A nanobody against a DinB-like domain-containing protein

The site on this bacterial DinB-like domain-containing protein sets acidic side chains among amides and small hydrophobic patches. Carboxylates are costly to take out of water, so a binder has to cover the greasy surface while supplying hydrogen bond donors or positive charge to the acids it encloses. All structures and binding outcomes described here are computed, not measured.

Target sequence: MGRKEMLQNGVQQVFYEEEWYPPISEAVKNLTVEQACWQPEGAASNTIWENVNHLLIFKERLLSRLHEDDTFVAPQNNDETFIQGGPNDDAAWQQTVKRTLQVHDALQSSLTALQEAELDQLSPSLPVWQQYMNILLHDAYHTGQIIQLRKLQGSWPTHRSYL

Starting nanobody: QVQLVESGGGLVQAGGSLRLSCAASGFTYGGLIYHWYRQAPGKEREWVAAIAGSINTTHYADSVKGRFTISRDNAKNTVYLQMNSLKPEDTAVYYCNVQANSYGGPRYEYWGQGTQVTVSS

In silico complex, binder last:
């Protein structure tokens, strides 16, 4: 299995297809906007919506590097990436979920289009393969936090099946 | 001392436009997220729009999409809400809100005193 195939499997597992843990698409499924904005009382925890936007902006950054998009404005501060809308408009939340799917799909397509040697190109200062690996690890890290928030608020399914 | 000062409210006829400003001062922390909220008489305060401090991420409530535009001028530490095609249902006190949503750290939230917008039919 080459490096490209390994990365393609990772891109599939973190978003679309459950292997060892639920993918982010499952983690955000069937949430109301109030649930997406929920914060534990007295906690310094980011909300589900904030976590989803945080993941999204760094995927957009990688996509912009791969497509040489000079109009993309990279975050100067990690904290500002934890942005959300309000609990009074579900359409804004659903648009965020839809955008997340679109950007992850675009990253998958971009990876499929790369030749194996192109994985070693710097874009701008790290090889492409390493940037994809960082996205995969980042998705897994924050998916765990999203699921924990759902468990704390009572919106995680009471029964799940594993094979 | 942190201070948020809204301005630009007033009386306007339906179909008209207003531009609200929120001047922020006294913040020593970067990575701020700016919001506009509004509260009509007898109603709960509702979220209107959000903008990140340096990236292009914006969010809008469905009721204002296509009519309202949130923007910022970081050199002036000022956030704007351009409100076009105003309706009587937009009548409310509009509040500026600033949040610092630090990962793994404390959350900070600050509110302005509000500016009245009245849209006559």
């Amino acid at each position: 299995m080459g490096r490209k195939e390994m990365l393609q499997n990772g891109v599939q597992q973190v978003f679309y297809e459950e292997e060892w843990y639920p993918p982010i698409s499952e983690a955000v499924k069937n949430l109301t906007v109030e649930q997406a904005c929920w914060q534990p009382e007295g906690a310094a925890s980011n909300t589900i919506w904030e976590n989803v936007n945080h993941l999204l902006i760094f995927k957009e950054r990688l996509l912009s590097r791969l497509h040489e998009d000079d109009t993309f404005v990279a975050p100067q501060n990690n904290d500002e990436t934890f942005i959300q809308g309000g609990p009074n408009d579900d359409a804004a939340w659903q648009q965020t979920v839809k955008r997340t799917l679109q950007v992850h799909d675009a990253l998958q397509s971009s990876l499929t289009a790369l030749q194996e040697a192109e994985l070693d190109q710097l874009s701008p200062s790290l090889p492409v393969w390493q940037q994809y690996m960082n996205i995969l690890l980042h998705d897994a890290y924050h998916t765990g936090q999203i699921i924990q928030l759902r468990k704390l608020q009572g919106s995680w399914p009471t029964h799940r099946s594993y094979l | 001392q942190v201070q948020l000062v809204e301005s630009g409210g007033g009386l306007v006829q339906a179909g008209g436009s207003l531009r609200l400003s929120c001047a922020a001062s006294g913040f020593t922390y970067g990575g701020l997220i700016y919001h506009w909220y509004r509260q009509a008489p007898g109603k709960e305060r509702e979220w209107v729009a959000a903008i990140a401090g340096s990236i292009n991420t914006t969010h809008y409530a469905d009721s204002v999409k296509g009519r309202f535009t949130i923007s910022r001028d970081n050199a002036k530490n000022t956030v704007y809400l351009q409100m076009n095609s105003l309706k009587p249902e937009d009548t409310a006190v509009y509040y500026c809100n600033v949040q610092a949503n630090s990962y793994g750290g404390p959350r900070y939230e600050y509110w302005g005193q509000g500016t009245q917008v009245t849209v006559s039919s």

Numbering runs sequentially along each chain and follows no antibody scheme. In the starting model, the backbone of CDR2 residues Gly53 to Ile55 gathers around target Glu80, while binder Ile33, Thr57 and His59 cover target Ile83. From CDR3, Asn101 and Arg107 engage target Glu50, and Tyr103 reaches target Asp79, Phe82 and His142. Framework Trp47 lies against target Gly85 and Gly86. This is the first working design, meaning the best so far, on which each new set of swaps is made.

Design 1. Swapping G31W, G53S, H59A and P106E together is expected to hurt badly. Across the three CDRs, Gly31 sits beside target Asp79 and Glu80, Gly53 bonds to Glu80 through its backbone, and Pro106 grazes target Ala44. Binder His59 hydrogen bonds to target Asn53 and covers Ile83 to Gly85, which an alanine methyl could hardly do. The variant has no reliable placement on the target, so its contacts are unknown, and no single swap can be blamed.

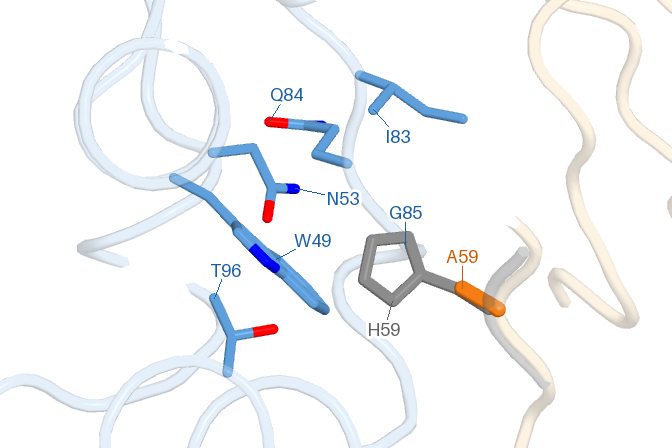
H59A overlaid on the earlier pose near target Asn53, Ile83 and Gln84, with the old side chain gray, the new one orange and target residues blue. These views use one predicted model apiece and draw its polar contacts as dashes; the text counts only contacts that most of the models share.

Design 2. G31K, alone in CDR1, brings a large predicted loss. The glycine only brushes target Asn77, Asp79 and Glu80, and with lysine the model cannot settle on a bound arrangement. A positive charge would seem to suit those acids, so the likelier problem is a lack of room, or a backbone shape that only glycine adopts easily.

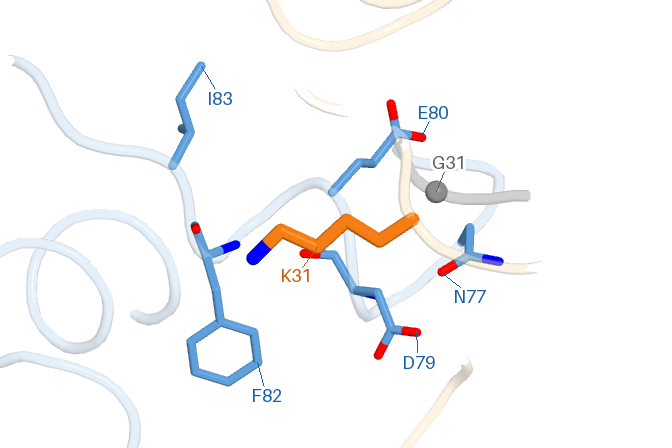
G31K overlaid on the earlier pose, beside target Asn77, Asp79 and Glu80.

Design 3. The combination L32G, I33V, A50H and Y103F is expected to hurt severely. Binder Leu32 in CDR1 and Ala50 in CDR2 make only glancing contacts, but Ile33 rests on target Glu80 and Ile83, and Tyr103 hydrogen bonds to target Tyr141 and Gln145. The swaps trim hydrophobic surface, add bulk near Ile83 and remove the tyrosine hydroxyl. No dependable complex emerges, and these effects cannot be separated.

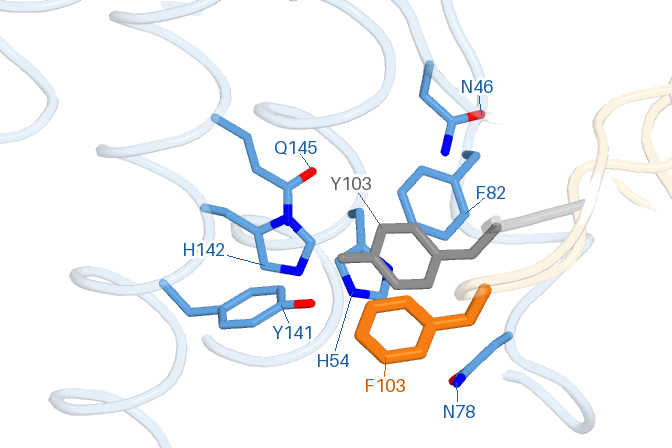
Y103F with target Phe82, Tyr141, His142 and Gln145.

Design 4. R107N in CDR3 should hurt a great deal. The arginine forms a salt bridge with target Glu50 and lies against target Gln39, hydrogen bonding to it as well. Asparagine is neutral and much shorter, so it probably cannot span these partners, and the binder's position becomes uncertain.

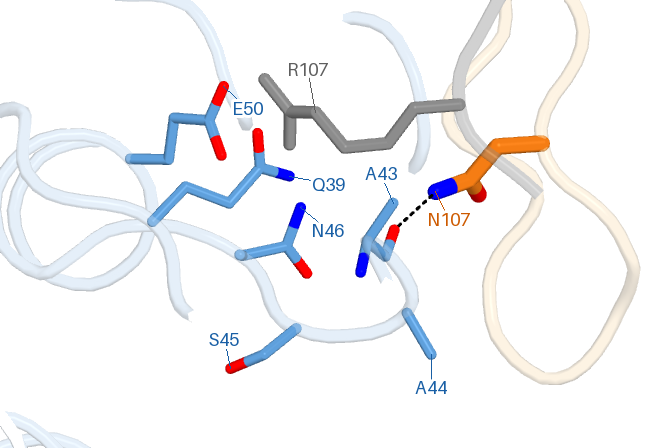
R107N with target Gln39, Ala44 and Glu50.

Design 5. A steep drop is predicted for G30I, A52Y, S54T and N101Y. Binder Gly30 skims target Asn77, Ala52 is close to target Glu80 and Ile83, and Ser54 hydrogen bonds to Glu80. Binder Asn101 ties together target Asn46, Glu50 and the Phe82 backbone. Every replacement is larger, which makes crowding plausible, but there is no trustworthy structure to show where.

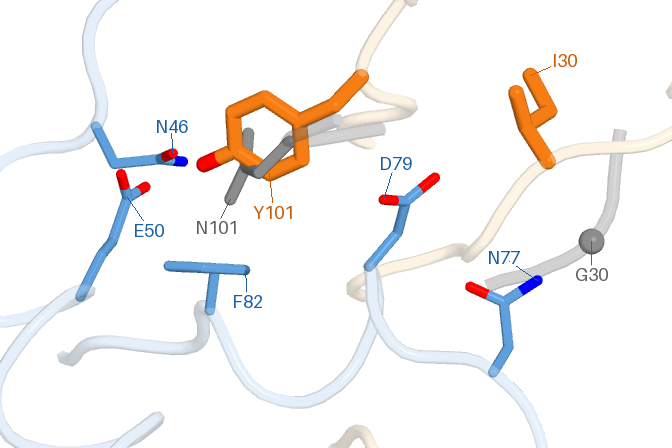
N101Y and G30I overlaid on the earlier pose, with target Asn46, Glu50, Asn77 and Phe82.

Design 6. G30Q in CDR1 is expected to make little difference. The glycine has only a marginal contact with target Asn77, and glutamine finds no lasting partner, perhaps because it faces solvent. The swap is not kept.

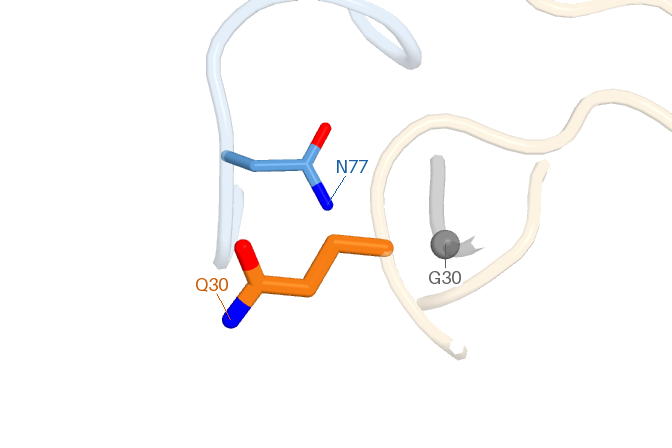
G30Q beside target Asn77.

Design 7. With G31R, predicted binding suffers heavily. The glycine's light contact with target Asn77, Asp79 and Glu80 gives way to an ill-defined complex. Arginine thus behaves as lysine does, suggesting that nearby acids cannot pay for a long side chain at this point in CDR1.

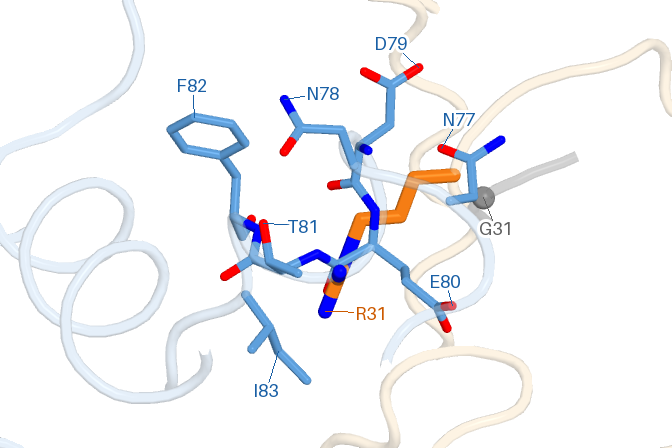
G31R overlaid on the earlier pose, along target Asn77 to Ile83.

Design 8. R107L is expected to hurt greatly. Leucine offers hydrocarbon like the arginine stem, but neither the charge for target Glu50 nor a donor for target Gln39, and no convincing binding mode remains. Since polar and greasy replacements both fare poorly, the long reach and charged tip probably matter.

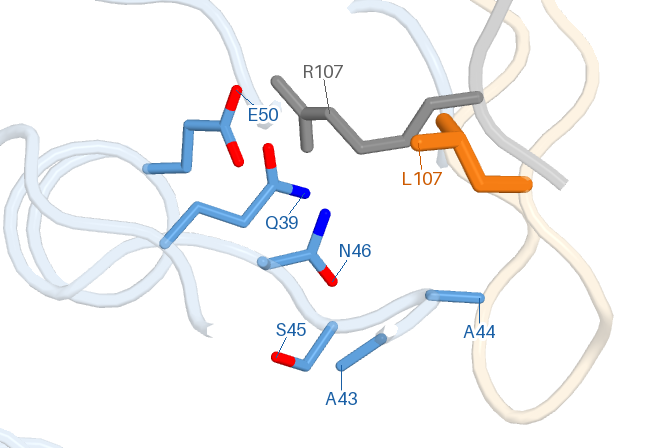
R107L with target Gln39, Ala44 and Glu50.

Design 9. I33H in CDR1 is expected to hurt. Like isoleucine, histidine lies against target Glu80 and Ile83, and it adds contact with Phe82 and hydrogen bonds to the target backbone at Asp79, Glu80 and Phe82. However, binder Gly53 and Ile55 lose their backbone bonds to Glu80, and His59 leaves Ile83. The ring seems to make its new bonds at the expense of CDR2, and the starting sequence remains the working design.

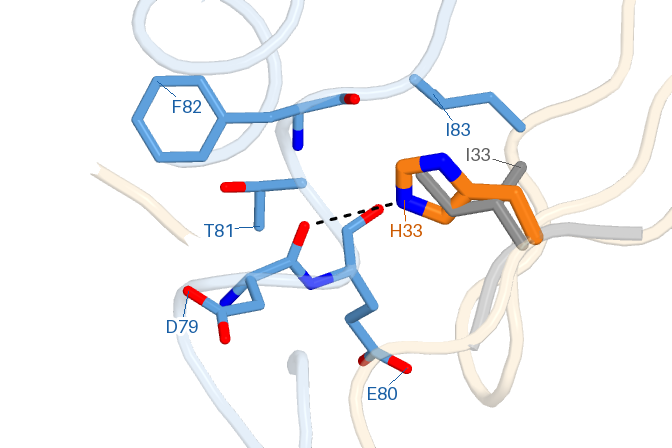
I33H with target Asp79, Glu80, Phe82 and Ile83.

Design 10. S102R in CDR3 is expected to help. Serine hardly reaches target Asn46 and Asp79, whereas arginine rests against Asp79. No salt bridge appears, so the benefit may come from added contact and a positive charge in acidic surroundings. The swap enters the working design.

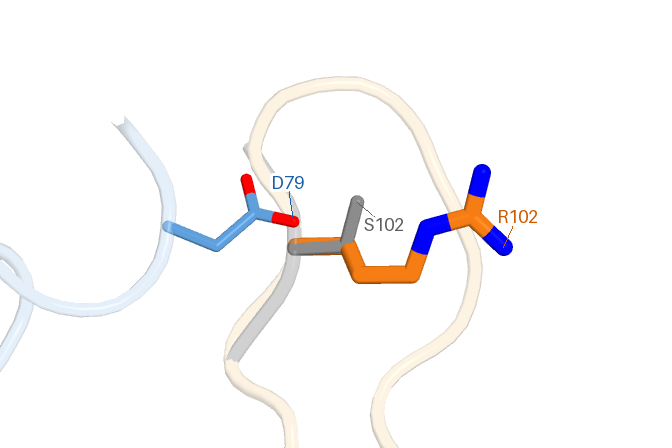
S102R beside target Asp79.

Design 11. S54E in CDR2 carries a large predicted penalty. Serine holds target Glu80 through both backbone and hydroxyl; glutamate keeps the backbone bond but replaces the donor with an acid pressed against an acid. Binder Gly53 and Ile55 lose their bonds to Glu80, and Ile55 comes off target Ile57. Farther away, binder Ala61 gains a backbone bond to target Asp89, but Asp62 now has its negative charge close to that same residue. Repulsion at Glu80 plausibly shifts the whole interface.

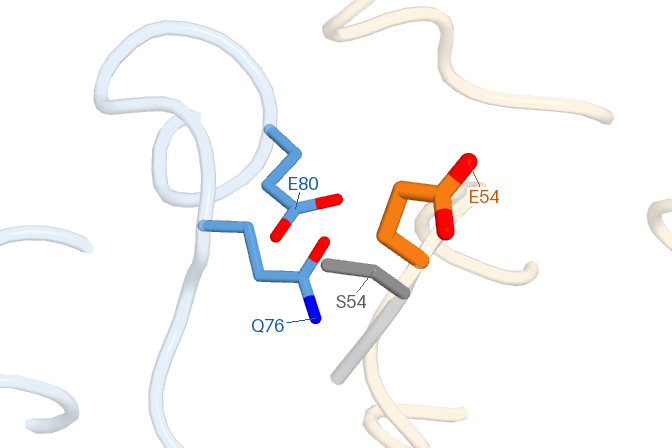
S54E with target Gln76 and Glu80.

Design 12. The CDR2 swap I55M should help predicted binding. Methionine preserves the backbone bond to target Glu80 and the packing against Ile57, Pro75 and Glu80, and also reaches target Thr81, probably because it is longer and more flexible. Binder Ser54 gains a bond to the backbone of target Gln76. In CDR3, Arg102 takes over from Asn101, with a backbone bond to target Asn46 and a salt bridge to Glu50. The working design now carries I55M and S102R.

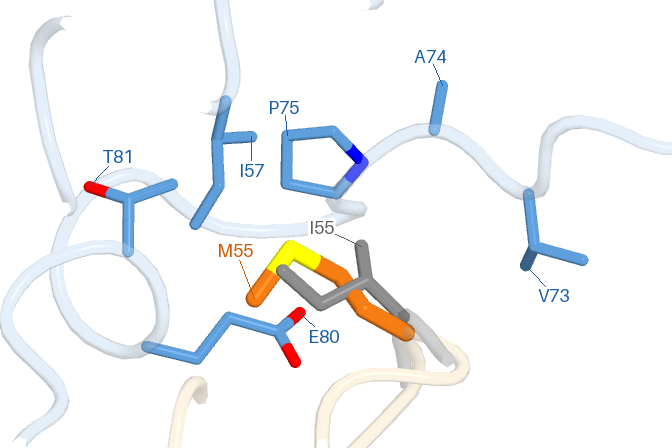
I55M with target Ile57, Pro75, Glu80 and Thr81.

Design 13. Together, G53H, S54Y, T57V and H59Q are expected to hurt badly. Binder Gly53 and Ser54 grip target Glu80, Thr57 and His59 cover target Ile83, and His59 also bonds to target Asn53. The variant cannot be placed with any certainty. Two rings in the CDR2 turn may well obstruct Glu80, although none of these swaps is tested alone.

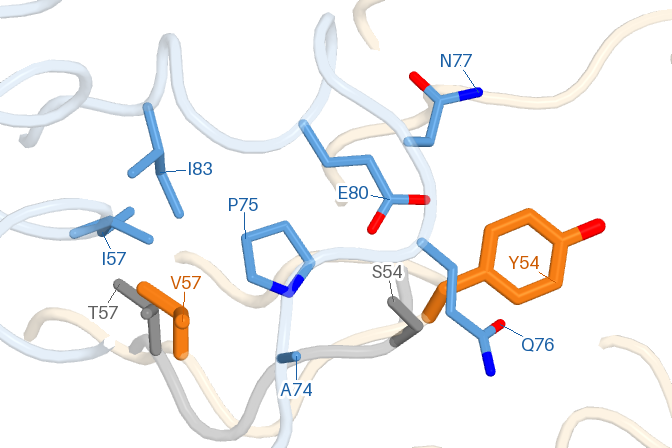
S54Y and T57V with target Gln76, Glu80 and Ile83.

Design 14. G104Y in CDR3 is predicted to hurt. Glycine lightly touches target Ala44 and Asp79, and tyrosine, for all its size, only grazes Asp79. Meanwhile binder Trp47 loses its backbone bond to target Asn88, and binder Ala61 and Arg107 part from target Asp89 and Ala44, respectively. The ring may tilt the nanobody while offering little in return.

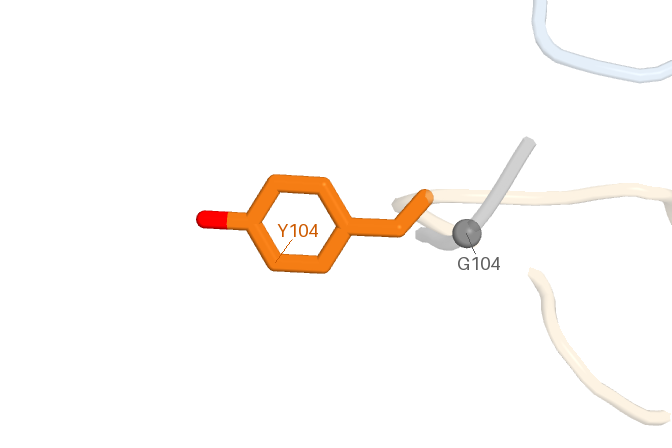
G104Y, with no target residue near enough to be drawn.

Design 15. A100K, R102S, Y103E and G104Y, all in CDR3, are expected to help as a set. Where alanine has no stable contact, Lys100 forms a salt bridge with target Asp79. Restoring Ser102 gives up the arginine's links to target Asn46 and Glu50, but binder Asn101 resumes bonding to both, and the serine hydroxyl engages Asp79. Tyr103, by now lying against target Asn78, Asp79 and Phe82, becomes a glutamate that hydrogen bonds to target Asn78 and His142 while keeping the Phe82 contact and the backbone bond to Asp79. Tyr104 merely brushes target Tyr141, and binder Arg107 loses a bond to the backbone of target Ser45. Better polar pairing is a reasonable explanation, but credit cannot be divided, and Tyr104 may simply be tolerated here. All four swaps are carried forward.

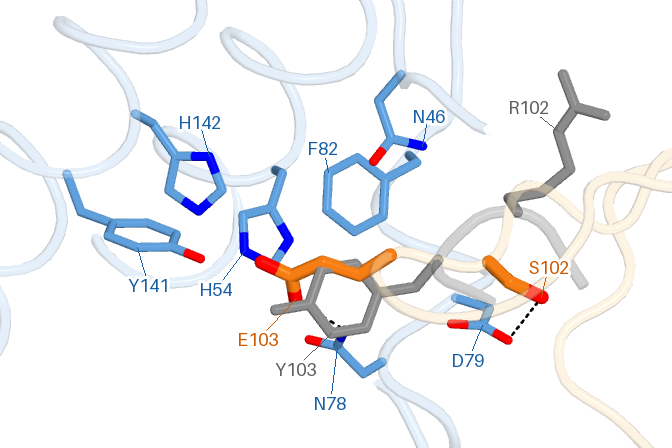
Y103E and R102S with target Asn78, Asp79, Phe82 and His142.

Design 16. G31R, H35Q, S54T and R107T are expected to hurt severely. Binder Gly31 borders target Asp79 and Glu80, His35 in CDR1 just meets target Gln84, Ser54 bonds to target Gln76 and Glu80, and Arg107 pairs with target Glu50. The model finds no credible complex after the swaps. That agrees with the single swaps at positions 31 and 107, without showing which change dominates.

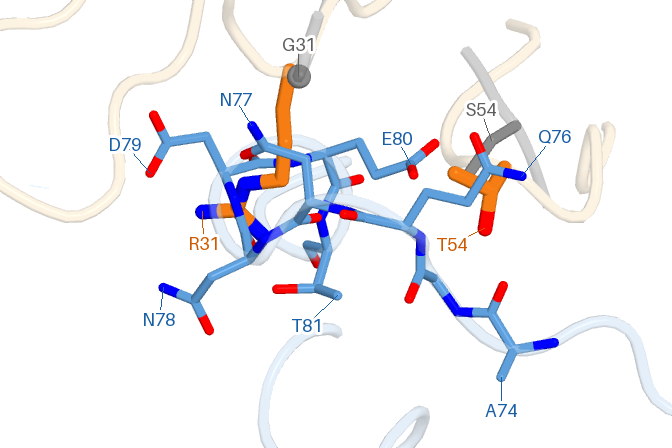
S54T and G31R overlaid on the earlier pose, with target Gln76, Asn77, Asp79 and Glu80.

Design 15 is the best overall and is predicted to bind far better than the start. It carries I55M, A100K, Y103E and G104Y, with position 102 back at its original serine.

Final nanobody: QVQLVESGGGLVQAGGSLRLSCAASGFTYGGLIYHWYRQAPGKEREWVAAIAGSMNTTHYADSVKGRFTISRDNAKNTVYLQMNSLKPEDTAVYYCNVQKNSEYGPRYEYWGQGTQVTVSS

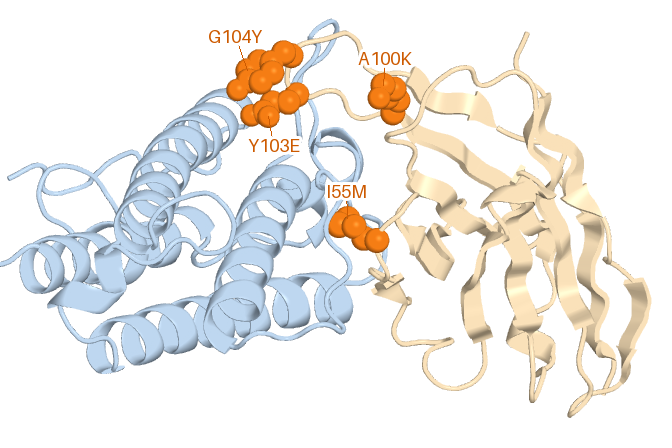
The whole final complex, with the target pale blue, the binder pale orange and side chains that differ from the start as orange spheres.

The predictions favor a binder that gives the target's central acids well-placed partners. Target Glu80 wants the backbone of binder residues 53 to 55 and a small donor such as Ser54. Target Asp79 takes Lys100 and Ser102, while target Glu50 takes Asn101 and the long, positive Arg107. Around these, the models favor flexible, hydrophobic Met55 against target Ile57, Pro75 and Thr81, binder Ile33, Thr57 and His59 over target Ile83, and framework Trp47 on the target's Gly85 and Gly86. An acid is acceptable at binder position 103, facing target Asn78 and His142, at least with its accompanying CDR3 swaps.

The things to avoid are long basic side chains at Gly31, an acid at position 54, shorter neutral replacements for Arg107, and Tyr104 on its own. New hydrogen bonds, such as those from His33, appear to be a poor trade when they loosen the hold of CDR2 on target Glu80.